# Mutating a minibinder against an Anaeromyxobacter ester cyclase

The target is an ester cyclase from Anaeromyxobacter.

Target sequence: MAVDIKQSHRRLFEEAWTKGNFGVFDEICDRGYRGHDPMTGDTDLEQTRETCRMYRSAFPDVKPTFLGSYADGDTVVTHWRMTGTHRGALMGIEPTGTRCTVEGISLAKFKGGKIVEEWTQWDGLGLLRQLGVAPTAQPGAGARPPETRPHA

Starting minibinder: SIREEVYEEMREFNEVFKEYGVEELFEEYLEVFRLMFKAVISNDEELVKEFEEEKKKLKKKIIEEKKKR

Predicted structure:
Amino acid sequence: MAVDIKQSHRRLFEEAWTKGNFGVFDEICDRGYRGHDPMTGDTDLEQTRETCRMYRSAFPDVKPTFLGSYADGDTVVTHWRMTGTHRGALMGIEPTGTRCTVEGISLAKFKGGKIVEEWTQWDGLGLLRQLGVAPTAQPGAGARPPETRPHA
Amino acid sequence: SIREEVYEEMREFNEVFKEYGVEELFEEYLEVFRLMFKAVISNDEELVKEFEEEKKKLKKKIIEEKKKR
Repeated sequence: MAVDIKQSHRRLFEEAWTKGNFGVFDEICDRGYRGHDPMTGDTDLEQTRETCRMYRSAFPDVKPTFLGSYADGDTVVTHWRMTGTHRGALMGIEPTGTRCTVEGISLAKFKGGKIVEEWTQWDGLGLLRQLGVAPTAQPGAGARPPETRPHA
Repeated sequence: SIREEVYEEMREFNEVFKEYGVEELFEEYLEVFRLMFKAVISNDEELVKEFEEEKKKLKKKIIEEKKKR
């Protein structure tokens, strides 16, 4: 049976990221899967699953929005936006309560109806800035001056 | 555990970088963060050692950049 690889790629996002069904990685990805991501570098399938689990722990309401989906042969490109609220610790970054948004593009190569390799690009520095770990703004960088004391 | 140890070390470093770091070093901060992330998802103590060494190097650069300013 022919596999709709655009729908398979979308289903991976919805099941793993929206629903927290990490078993979907075994259904849609080949056991020899290789991922390439600016935050984690080169990962195997288990490391990729763990990465998703860690982000969901930090952003329990994470949800993808699909901005575009394109296929050519056995290759799918999905243009996505992820939104979520920072409610759990992420690698030493205490919950900020910030509503975060990042956009990205993931290119997945399929063989035999399963993803064998995937390349993702997104703005990891941008996420870290939203979480407040960028250096404190220096004079003239847009930071507001401290409130003058006193009010009383 | 590896996660708890790395979590505490990075929490403390984040406060140092946020307060004393400079924008020019933010990409190097990302590299330290990436190494930490990889160590945790791999459960790999050798990567923890690399993370700690790279963190120390960046801390030295933060100090040197402050002196130039």

All structures and outcomes here are computed predictions, and none has been tested by experiment.

1. Tyr29Phe, in the binder's second helix, makes predicted binding much weaker. The tyrosine rests against target Leu128 and Val133, which the phenylalanine only grazes. Binder Tyr7 picks up contacts, but binder Lys18 loses its hydrogen bonds to target Thr136, suggesting that the missing hydroxyl affects how the binder sits.

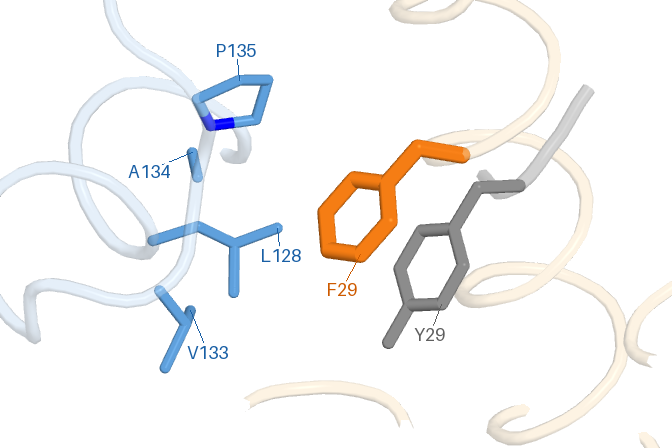
Tyr29Phe beside target Leu128 and Val133, with the old side chain gray, the new one orange and target residues blue. Each close-up shows one of several predicted models, with close polar atoms joined by dashes; some don't hold up in repeat predictions, and the text doesn't count them.

2. Leu30Tyr brings a predicted gain and is carried forward. The leucine, also in the second helix, touches target Met39 and Leu125. Tyrosine keeps both and reaches target Gly124 and Leu128 as well, so its larger ring probably covers this nonpolar patch more fully.

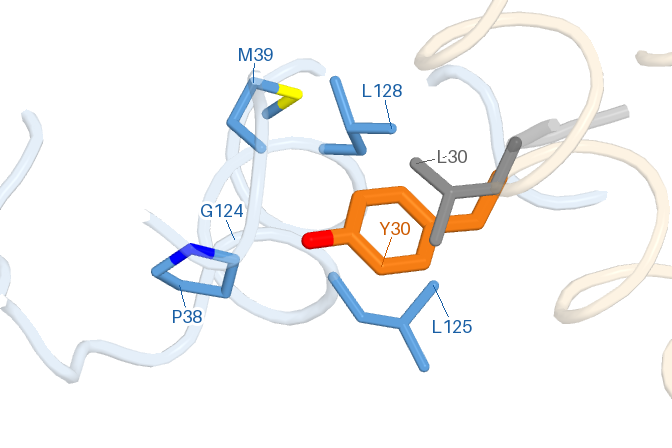
Leu30Tyr with target Met39, Gly124, Leu125 and Leu128.

3. Lys18Glu + Phe37Leu ranks far lower than the best design so far. Binder position 18 loses its hydrogen bonds to target Thr136, including one between the backbones. Leucine at 37 touches target Met54 but gives up the ring's contacts with Thr51 and Tyr55. Either mutation could account for the drop.

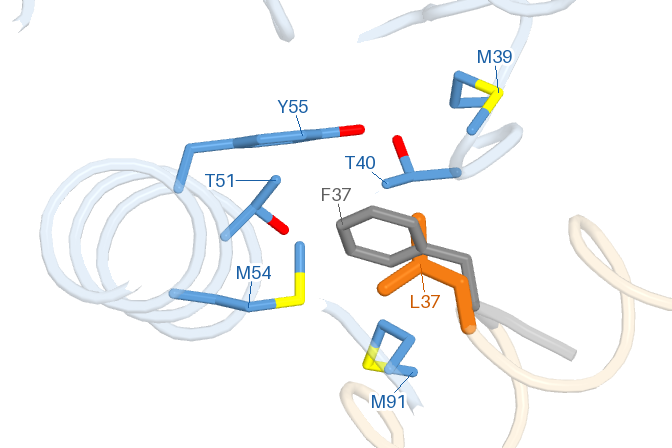
Phe37Leu among target Met39, Thr51, Met54, Tyr55 and Met91.

4. With Glu23Asn, predicted affinity decreases sharply. The glutamate, early in the second helix, forms a salt bridge with target Arg129, which a shorter, neutral asparagine cannot reproduce. The mutant has no reliable placement on the target, so the missing charge pair is only a likely explanation.

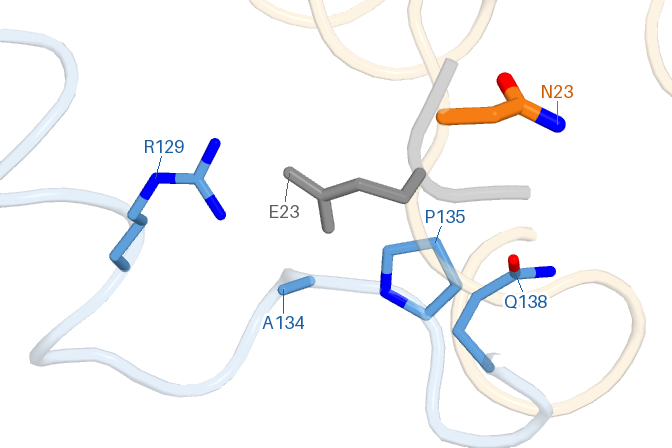
Glu23Asn laid onto the earlier design's pose, near target Arg129 and Gln138.

5. Phe26Asp is inferior by the score. The ring lies against target Leu125, Leu128, Arg129, Val133 and Ala134. Aspartate touches target Leu125 and Pro135 and pairs with Arg129, while binder Glu23 loses that salt bridge and binder Lys18 its hydrogen bonds. The new charge pair seems a poor trade for broad nonpolar contact.

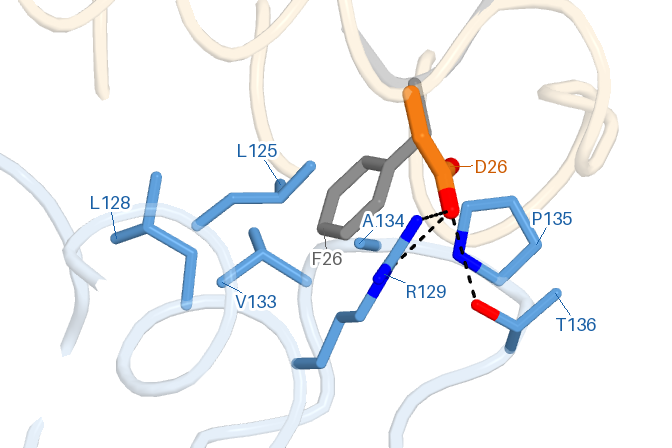
Phe26Asp with target Leu125, Leu128, Arg129 and Pro135.

6. Met10Thr, in the first helix, produces a large predicted loss. The methionine only brushes target Met91 and Gly92, yet with threonine the binder shifts, and its Arg3 loses a salt bridge to target Glu50. Methionine may support the binder's own fold, which a short, branched residue less suited to helices could disturb.

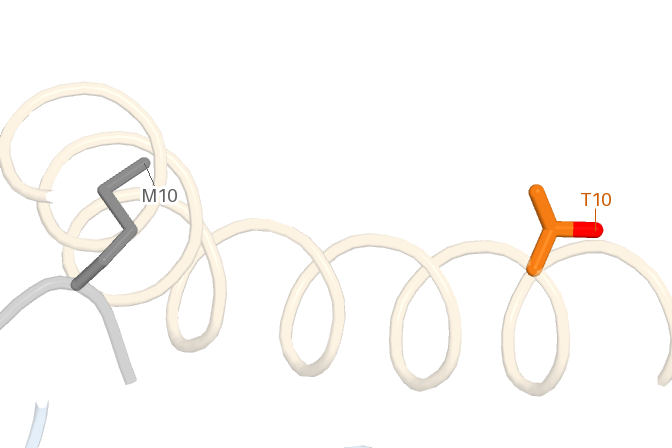
Met10Thr, with the old binder laid onto the new pose.

7. For Met36Lys, predicted binding is far weaker. This second-helix methionine sits against target Met91, a pairing of flexible, nonpolar side chains. The mutant's binding position is uncertain, but a positive charge is plausibly unwelcome against so greasy a partner.

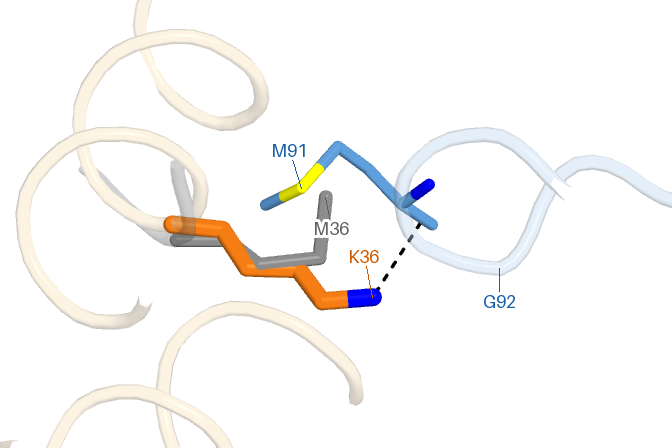
Met36Lys near target Met91 and Gly92.

8. Arg34Tyr ranks much lower. From the second helix, the arginine hydrogen bonds to the backbone of target Pro38 and Met39. A rigid ring may be unable to reach into that loop in the same way, although the mutant cannot be placed well enough to tell.

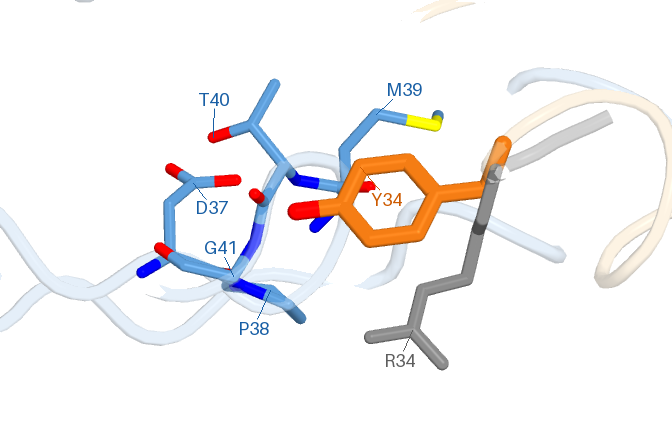
Arg34Tyr laid onto the earlier design's pose, beside target Pro38, Met39 and Thr40.

9. Met10Phe + Tyr30Leu gives a large predicted loss. Returning to leucine at 30 surrenders the contacts with target Gly124 and Leu128, while the new phenylalanine only skims target Met91 and Ile93. Mutant 2 suggests that the reversal contributes, but the effect of Met10Phe is not isolated.

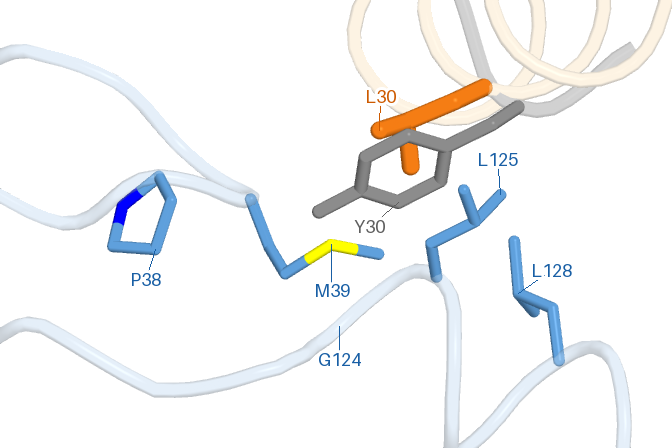
Tyr30Leu with target Met39, Gly124, Leu125 and Leu128.

10. Tyr20Met + Arg34Tyr is far inferior by the score. Binder Tyr20, in the first helix, has no lasting target contact to lose, whereas binder Arg34 bonds to the target backbone. No dependable pose emerges, just as with Arg34Tyr alone, so this says little about position 20.

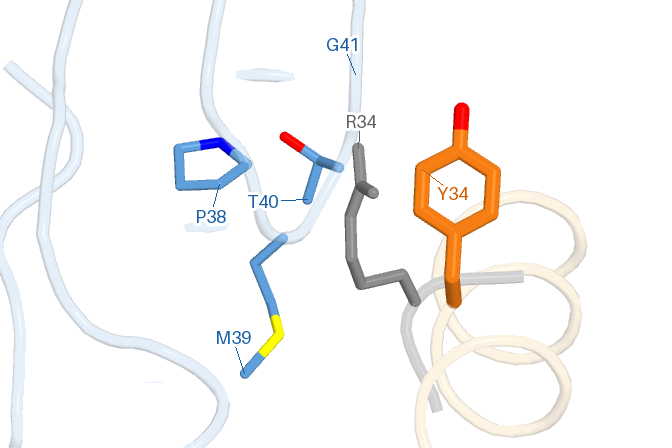
Arg34Tyr near target Pro38, Met39, Thr40 and Gly41.

11. With Glu24Asp + Phe37Tyr, predicted affinity decreases steeply. Binder position 24 loses only a faint touch on target Gln138. Tyrosine at 37 keeps most of the ring's partners but swaps target Thr51 for Met54, which binder Val40 stops touching. The hydroxyl may be costly to bury, though these modest changes do not clearly explain the drop.

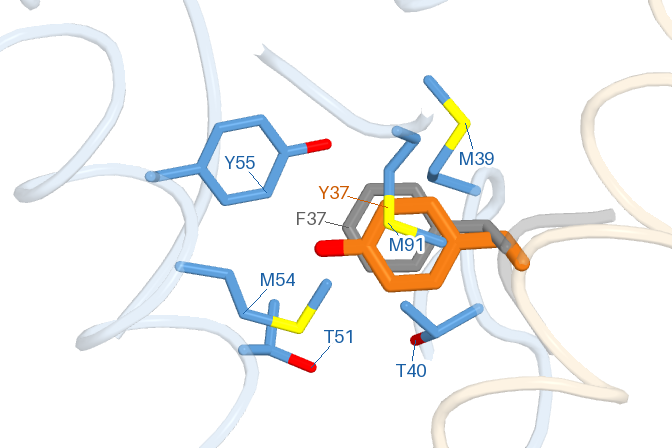
Phe37Tyr among target Met39, Thr51, Met54, Tyr55 and Met91.

12. Phe33Lys makes predicted binding much weaker. In the middle of the second helix, the phenylalanine nestles among target Met39, Met91, Ile93 and Leu128. The mutant has no trustworthy placement, probably because this hydrophobic cluster offers nothing to offset a buried charge.

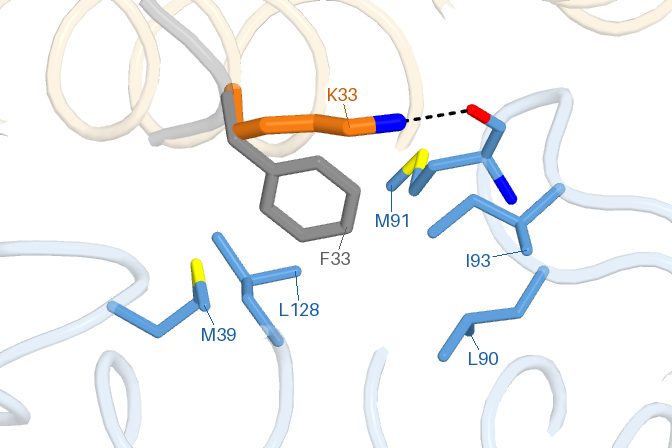
Phe33Lys with target Met39, Met91, Ile93 and Leu128.

13. Tyr7Ala + Val22Thr ranks higher, and both mutations join Leu30Tyr in the best design so far. Alanine in the first helix keeps the contact with target Met91 but drops Gly92, and threonine in the connecting loop, like valine, only grazes target Pro135. Binder Phe33 now also reaches target Leu90. The binder may settle more snugly, but neither mutation can be credited alone.

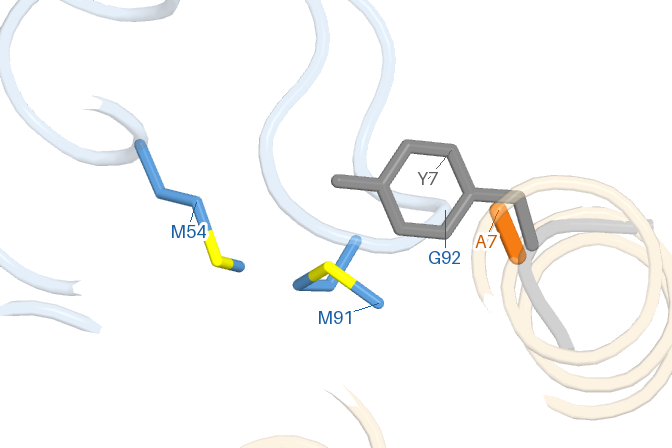
Tyr7Ala near target Met54, Met91 and Gly92.

14. Arg34Gln leaves predicted affinity about the same and is not kept. Like arginine, glutamine hydrogen bonds to the backbone of target Pro38 and leans on Met39. Taken with the tyrosine result, this suggests that a flexible hydrogen bond donor matters more here than a positive charge.

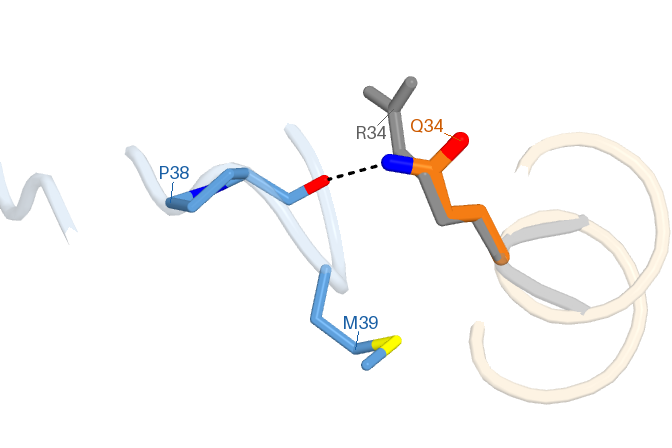
Arg34Gln beside target Pro38 and Met39.

15. Lys38Asn + Ser42Thr, late in the second helix, is a predicted loss. The lysine hydrogen bonds to the backbone of target Thr40 and Asp42, whereas the shorter asparagine simply rests on Thr40. Threonine also lacks the serine's hydrogen bond to target Gln47. Lost polar contacts at either position could be responsible.

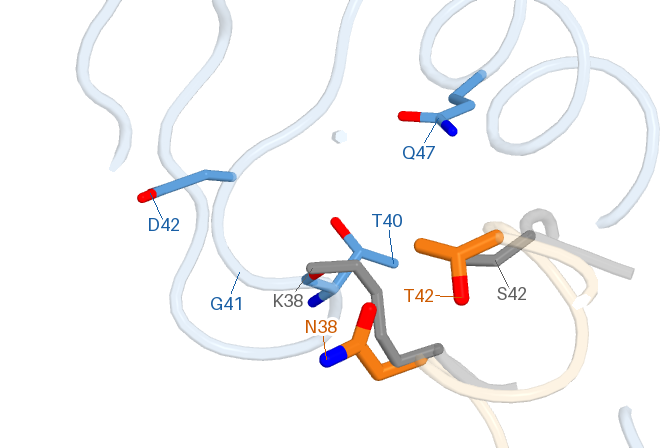
Lys38Asn + Ser42Thr with target Thr40, Asp42 and Gln47.

16. Asn14Ala + Glu19Lys, both in the first helix, ranks lower. Alanine cannot make the asparagine's hydrogen bond to the backbone of target Gly92, and position 19 loses its light contact with target Thr136 and Gln138. The bond between the backbones of binder Lys18 and target Thr136 goes too. The two mutations' shares cannot be separated.

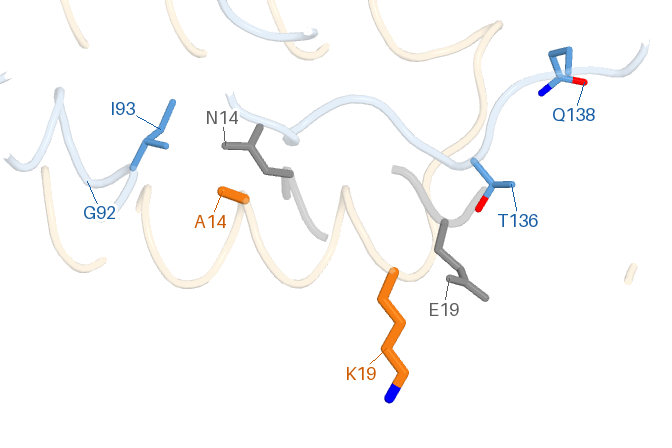
Asn14Ala + Glu19Lys with target Gly92, Ile93, Thr136 and Gln138.

17. For Arg3His + Phe17Tyr, predicted binding is far weaker. The arginine pairs with target Glu50 and the phenylalanine lies on target Pro135, but neither replacement holds a steady contact. The binder moves, and its Arg11 lets go of target Gly92 and Glu94. One or both original residues probably help to position the first helix.

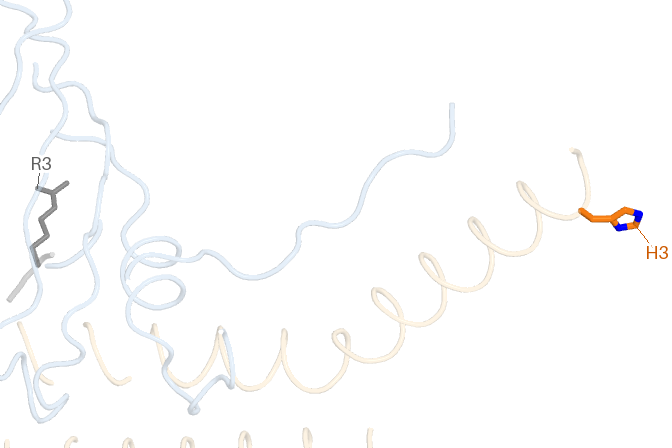
Arg3His, with the old binder laid onto the new pose.

18. Phe33Asn + Phe37Thr is greatly inferior by the score. Both rings contact target Met39 and Met91, along with nonpolar neighbors such as Ile93 and Met54. Small polar side chains would presumably leave that surface uncovered, though the mutant's pose is too uncertain to show it.

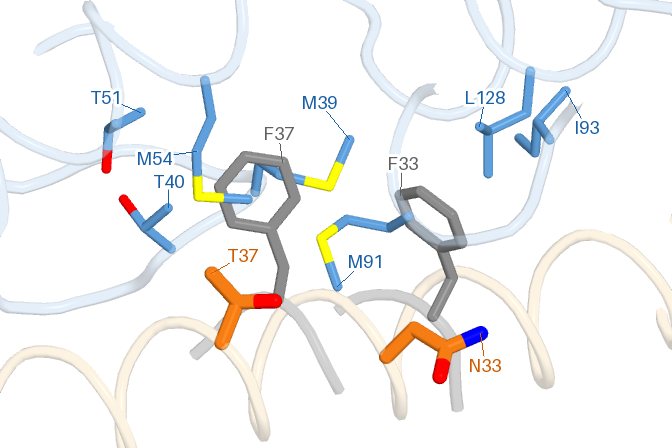
Phe33Asn + Phe37Thr laid onto the earlier design's pose, with target Met39, Met54, Met91 and Ile93.

The best design overall is mutant 13, which carries Tyr7Ala + Val22Thr + Leu30Tyr. It ranks far higher than the starting design, and its interface is predicted with confidence.

Final sequence: SIREEVAEEMREFNEVFKEYGTEELFEEYYEVFRLMFKAVISNDEELVKEFEEEKKKLKKKIIEEKKKR

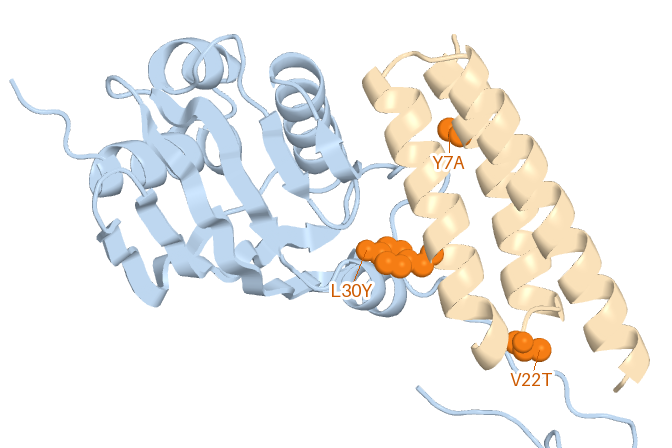
The final complex, with the target pale blue, the binder pale orange and the side chains changed from the start as orange spheres.

Against this target, the predictions favor a helix with a broad aromatic and nonpolar face. Binder Phe33 and Phe37 cover target Met39 and Met91, with binder Met36 alongside, while binder Phe26, Tyr29 and Tyr30 cover the patch around target Leu128. Tyrosine is preferred to phenylalanine at 29 and to leucine at 30.

Around that face, they favor an acidic residue at binder position 23 for target Arg129, and a flexible donor, arginine or glutamine, at 34 for the backbone of target Pro38. Binder Arg3, Asn14, Phe17, Lys18, Lys38 and Ser42 also look worth keeping, although the evidence for them, as for Phe37, comes from paired mutations. Alanine at 7 and threonine at 22 are favored as a pair.

The predictions argue against charges at binder positions 26, 33 and 36, tyrosine at 34, and small polar replacements for the central rings. They also favor retaining binder Met10, a residue that appears to matter despite making very little contact with the target.